Biochemist: The target is a thioesterase domain-containing protein from Pseudonocardiaceae: MTVARYFDEVVDQLTLAGIDVTTMDIDISFAQPMRGQLLTDPGTVLRWREDLGWSTGRRSTGPSAHPTQVAGLLASG

The starting nanobody, numbered sequentially, is: DVQLQESGGGLVQAGGSLRLSCAASGSISDFVAIGWWRQAPGKEREFVARIIDGDMPDLADSVKGRFTISIDSAENTLALQMNRLKPEDTAVYYCFALRYSPYWGQGTQVTVSS

A model of the two together, with the target as the first chain:
């Protein structure tokens, strides 16, 4: 599986949860942890780092973030 | 679920070599990345090396030229060859795999004495 396919699966899970992704950026930097981000409608940025999982700046899945768990970061509460 | 088991750690004199192995459940080709991180006492865990998309090795600057990372597809194992070891390489080394989420081994101690 590639990094791009992993992000595609995360986007698929967000779509199933009713969340539209408008932008996907994947940054494979040499000698550094991989990172990426998704911009969602209505404007929340989901940030990913390969060792830390997904976050919104205030909430995080932690390092064991399965794609099915990412939508929970955008839930009201 | 992914199971990872490290082996090959130990005590070695500076300038020496060690080879770490990581046995993975499931095919290593299914992982987005597989590699090694390390944690020295009192420090945060740091990136050492990984193989991205099954065939692209990438190493931290601090170990380039001394460490080599490889996959043995027949044995379904990841290896880290560590040469010209220095005392600052002393750490617990963790096998790391990324599939749907990050998975970590239990760690193997590497101690480099002067």

Structural biologist: Every structure and binding change here is computed by a model, not measured.

Biochemist: Would the Phe31Tyr + Asp58Thr mutant lose grip on the target?

Structural biologist: Yes, its predicted grip loosens. Neither the starting design nor this CDR1 and CDR2 mutant docks convincingly, so contacts cannot say why.

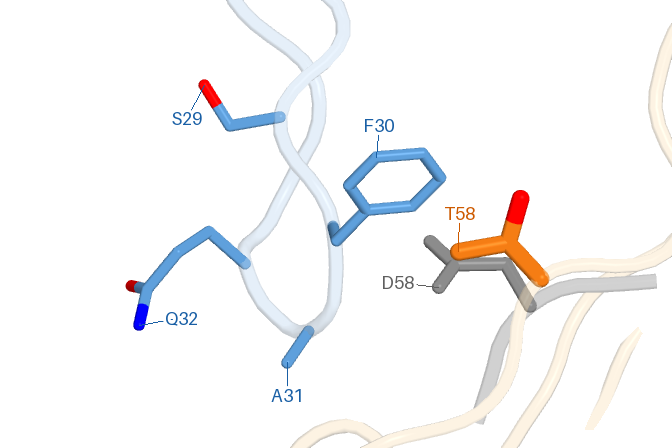
Asp58Thr near target Phe30 and Ala31, with the old side chain gray, the new one orange and target residues blue. Here and below, any dashes link polar atoms that lie close in one sampled model; a bond that most other predictions lack is treated as absent in the text.

Biochemist: After Asp53Trp + Pro102Met, is binding more or less avid?

Structural biologist: Less avid, the model suggests. Larger hydrophobic side chains in CDR2 and CDR3 leave the binder's placement unresolved.

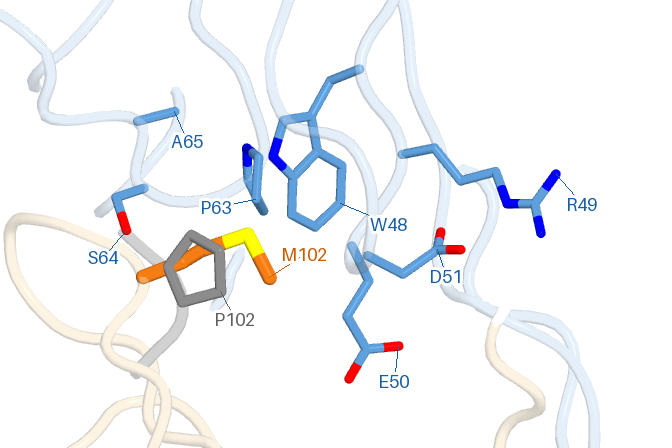
Pro102Met with target Glu50, Pro63 and Ser64.

Biochemist: Does Asp58Leu alone weaken binding?

Structural biologist: Yes, in the prediction. It trades a CDR2 carboxylate for a hydrophobic group of similar size, with no reliable pose to interpret.

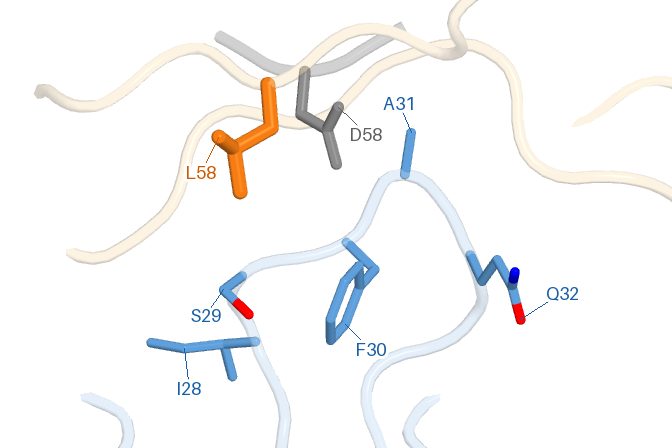
Asp58Leu with target Phe30 and Ala31.

Biochemist: Does binding survive Arg50Tyr + Asp58Leu + Pro102Glu intact?

Structural biologist: No, it is predicted to weaken. Two CDR2 charges go and CDR3 gains one, but the docking remains too uncertain to assign blame.

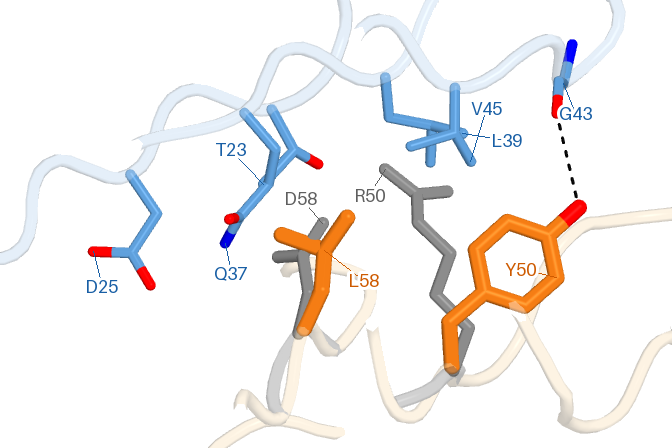
Arg50Tyr + Asp58Leu near target Asp25, Gln37 and Leu39, with the old binder laid onto the new pose.

Biochemist: True or false: Tyr100Leu would outperform the best design so far.

Structural biologist: False, they roughly tie in the model. With neither convincingly docked, that says little about this CDR3 ring. The starting design stays.

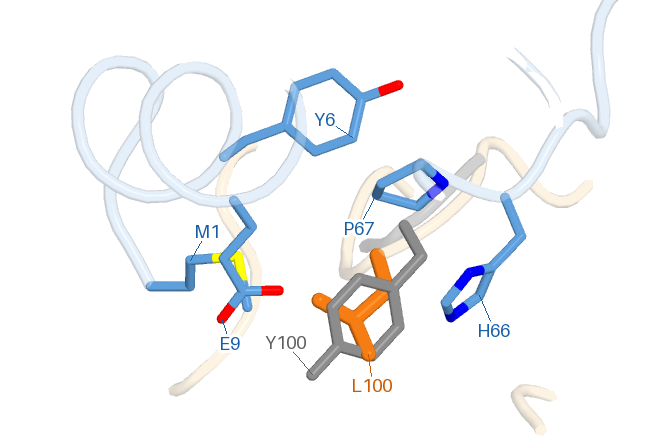
Tyr100Leu with target Glu9, His66 and Pro67.

Biochemist: Would Ala33Leu + Pro102Gly loosen the grip?

Structural biologist: No, the predicted grip tightens greatly, and a credible pose emerges. Leu33 in CDR1 rests against the target's Glu50, while Gly102 hydrogen-bonds through its backbone to the target's Pro63 and Ser64. Replacing proline frees a backbone NH, and glycine may let the loop approach closely, though the credit cannot be divided. Both substitutions are carried forward.

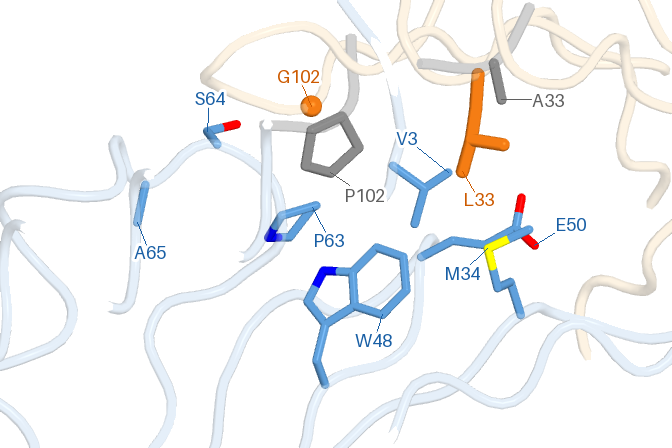
Ala33Leu + Pro102Gly with target Glu50, Pro63 and Ser64.

Biochemist: Is binding more or less avid with Phe96Glu?

Structural biologist: Far less avid, by prediction. Phe96 in CDR3 lies against the target's Glu50, Asp51 and Pro63. Glutamate there is probably repelled by the two acids, and the mutant has no dependable pose.

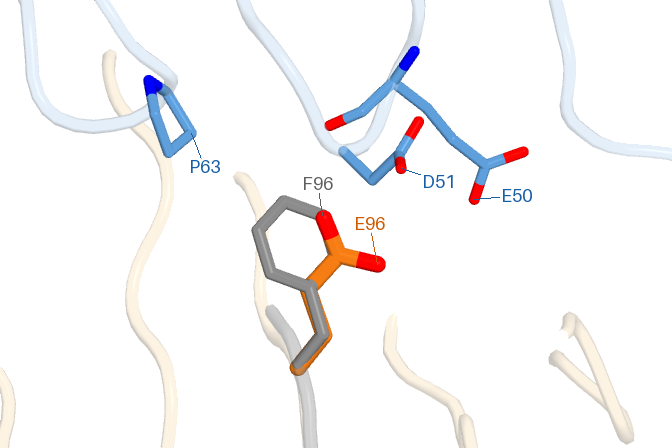
Phe96Glu laid onto the earlier pose, with target Glu50, Asp51 and Pro63.

Biochemist: Does Val32Ile weaken binding?

Structural biologist: Yes, according to the model. Both CDR1 side chains touch the target's Met1, Thr2, Val3 and Tyr6. Despite new packing elsewhere, binder Asp30 loses its backbone hydrogen bond to target Met1, and binder Asp53 leaves target Thr2. The extra carbon may displace a snug fit.

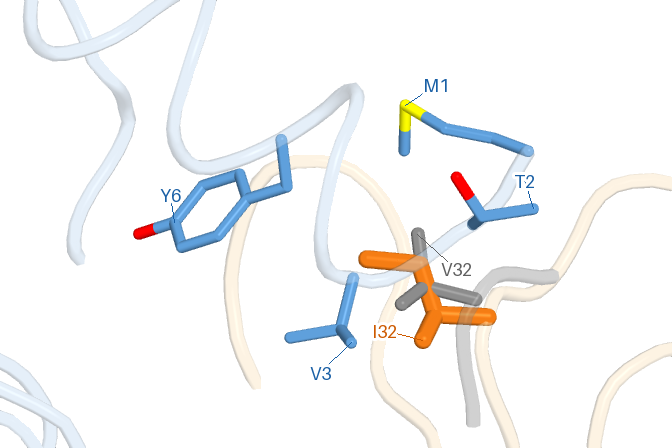
Val32Ile with target Met1, Thr2, Val3 and Tyr6.

Biochemist: Does binding come through Asp30Leu + Ile52Phe + Asp58Glu intact?

Structural biologist: No, predicted binding falls sharply and the docking becomes unreliable. Besides Asp30's backbone bond, this puts at risk Ile52's packing on the target's Phe30 and Met34, and Asp58's hydrogen bond to the target's Ala31 backbone. Larger side chains may crowd that loop, but no single culprit emerges.

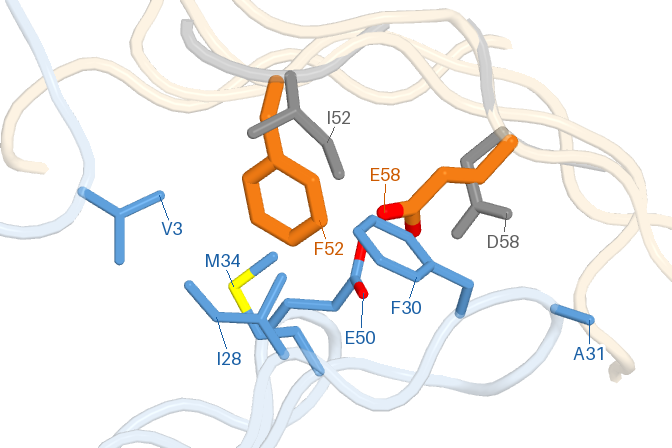
Ile52Phe + Asp58Glu laid onto the earlier pose, with target Phe30, Ala31 and Met34.

Biochemist: True or false: Phe31Arg + Leu33Phe + Asp53Glu would beat the best design so far.

Structural biologist: False, it is predicted to fall far behind, with no settled pose. Phe31 only grazes the target, whereas Leu33 meets target Glu50 and Asp53 hydrogen-bonds to the target's Val3 backbone. Enlarging those two is the likelier problem.

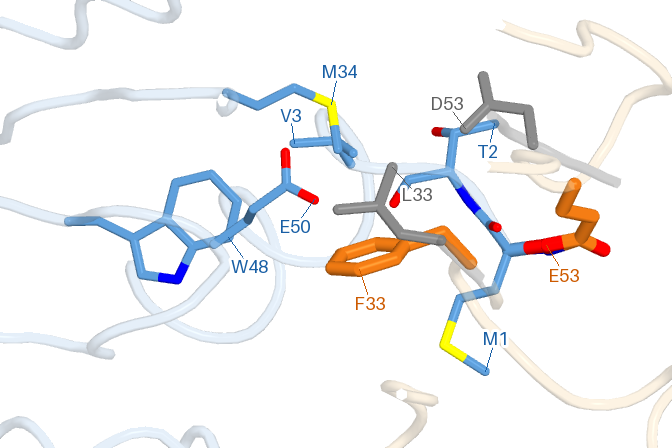
Leu33Phe + Asp53Glu with target Thr2, Val3 and Glu50.

Biochemist: Would Phe96His lose grip?

Structural biologist: No, its modelled grip tightens. Phenylalanine's packing gives way to a hydrogen bond from histidine to the target's Glu50 backbone. A polar ring without negative charge seems to suit this acidic patch. His96 is kept.

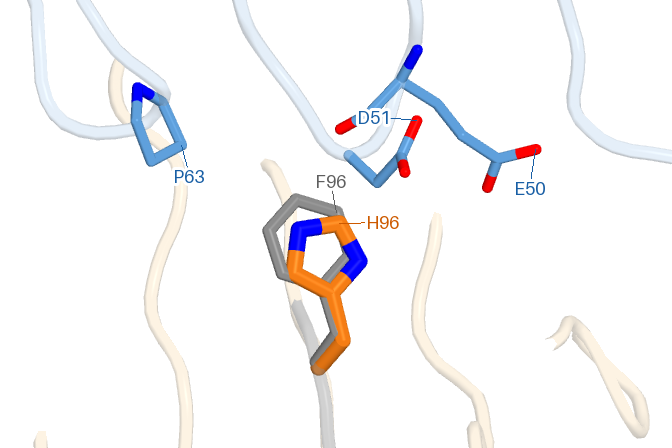
Phe96His with target Glu50, Asp51 and Pro63.

Biochemist: After Leu33Gln + Asp58Tyr, is binding more or less avid?

Structural biologist: Much less avid, the model says, and the pose becomes doubtful. Glutamine makes the contact with target Glu50 polar, while tyrosine puts a bulky ring where aspartate bonds to target Ala31. Either could be responsible.

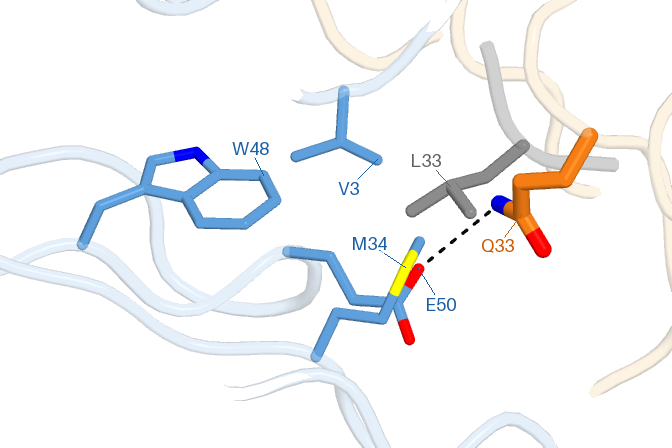
Leu33Gln with target Val3, Met34 and Glu50.

Biochemist: Does Gly102Asp weaken binding?

Structural biologist: Yes, greatly, in the prediction. Local contacts don't explain it: aspartate keeps the backbone bond to target Pro63 and even adds packing. Farther off, amid some gains, binder Asp30 loses its bond to target Met1, and binder Val32 and Leu98 leave target Tyr6 and Trp48, respectively. Perhaps a side chain here shifts the whole binder.

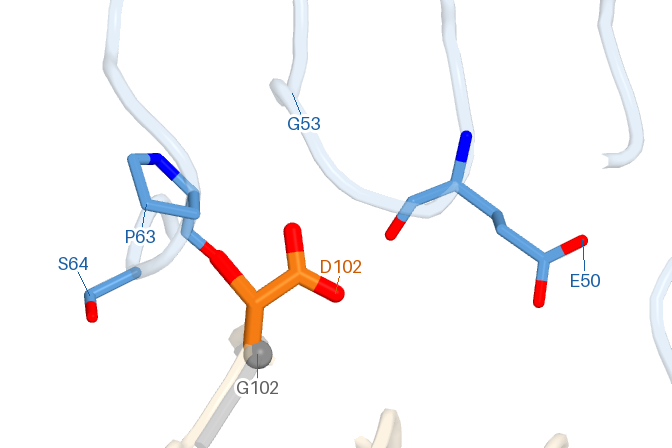
Gly102Asp with target Glu50, Pro63 and Ser64.

Biochemist: Does binding survive Ile52Val + Asp53Glu + Leu98Ile?

Structural biologist: No, it is expected to weaken severely, leaving no trustworthy pose. These look conservative, but each reshapes a contact: Ile52 with target Phe30 and Met34, Asp53 with target Thr2 and Val3, and Leu98 with target Tyr6 and Trp48. Their effects cannot be separated.

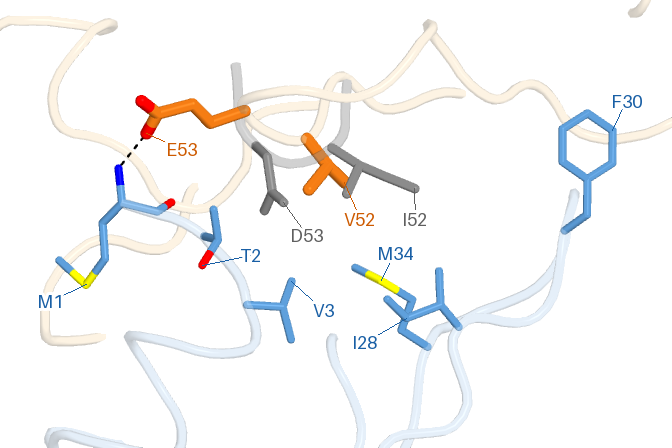
Ile52Val + Asp53Glu with target Val3, Phe30 and Met34.

Biochemist: True or false: Phe31Leu + Asp55Arg + Arg99Gly would outperform the best design so far.

Structural biologist: True, as modelled. Binder positions 31 and 99 only brush the target before and after, and 55 makes no lasting contact, so the benefit looks indirect. In CDR3, Tyr100 gains a hydrogen bond to target Glu9, Ser101 meets target His66 and Gly102 bonds to the target's Ser64 backbone, while a few other contacts lapse. Gly99 may let the loop resettle, but all three substitutions go forward together.

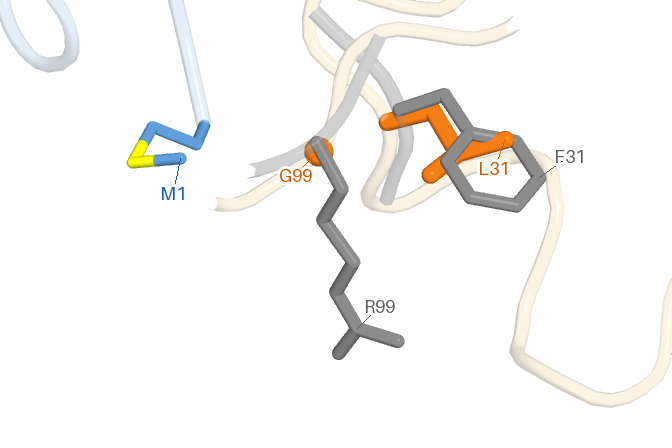
Phe31Leu + Arg99Gly with target Met1.

Biochemist: Would Val32Trp + Leu33Phe lose grip?

Structural biologist: Yes, the predicted grip loosens drastically. Trp32 lacks valine's contacts with target Met1 and Tyr6, and Phe33 swaps target Val3 for Met34. Binder Arg50 also stops packing against target Glu50, and binder Asp53 loses target Thr2 and Val3. The rings probably push CDR2 out of place.

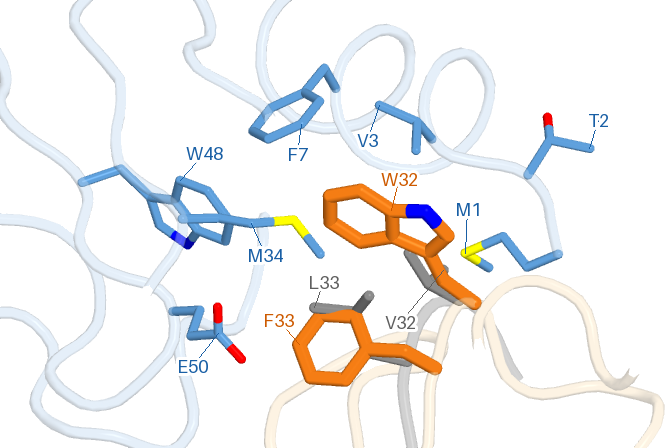
Val32Trp + Leu33Phe with target Thr2, Val3, Met34 and Glu50.

Biochemist: Is binding more or less avid after Pro57Arg + Leu59Glu?

Structural biologist: Apparently neither; predicted binding is about unchanged. In CDR2, position 57 has no steady contact and 59 only skims target Ala31, before and after, so the new charges probably face solvent. They are not kept.

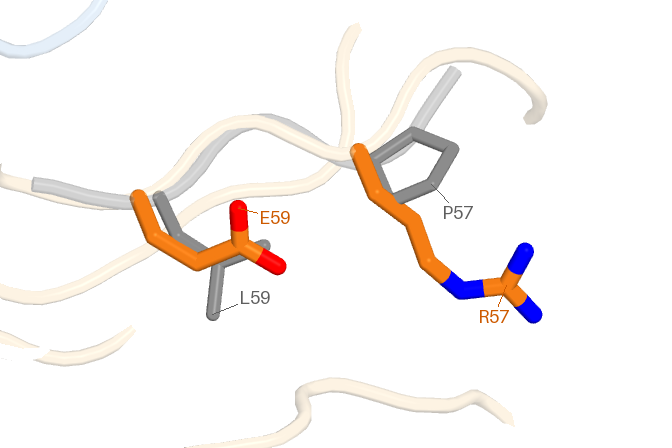
Pro57Arg + Leu59Glu, with no target residue close enough to draw.

Biochemist: Which design is best overall?

Structural biologist: The one carrying Phe31Leu + Ala33Leu + Asp55Arg + Phe96His + Arg99Gly + Pro102Gly. Its predicted binding far exceeds the starting design's, though the modelled interface is only moderately certain.

Its sequence is: DVQLQESGGGLVQAGGSLRLSCAASGSISDLVLIGWWRQAPGKEREFVARIIDGRMPDLADSVKGRFTISIDSAENTLALQMNRLKPEDTAVYYCHALGYSGYWGQGTQVTVSS

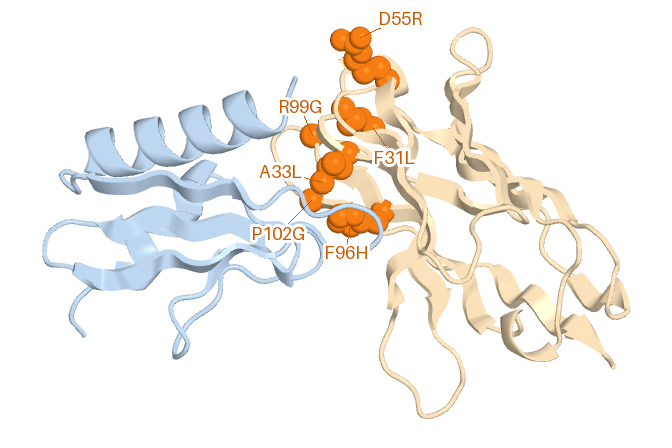
The final complex, target pale blue and binder pale orange, with side chains that differ from the start as orange spheres.

Biochemist: What does this target want from a binder?

Structural biologist: The predictions favor modest aliphatic side chains in CDR1: Val32 against the target's N-terminus and Leu33 against its Val3 and Glu50. In CDR2, they favor keeping Ile52 on target Phe30 and Met34, with the short Asp53 and Asp58 bonding to target backbone, although most evidence there comes from combined substitutions.

Around the target's acidic Glu50 and Asp51, the model prefers the polar ring of His96, with binder Arg50 supplying a salt bridge to Glu50. Further along CDR3, Leu98 covers target Tyr6, Tyr100 bonds to target Glu9, and Gly102 offers bare backbone to the target's Pro63 and Ser64 loop. Framework Trp37, Phe47 and Trp104 add aromatic packing, though none is varied.

The predictions argue against acids at binder positions 96 and 102, extra bulk at 32 and probably aromatic rings at 33, while the peripheral positions 57 and 59 appear to tolerate charge.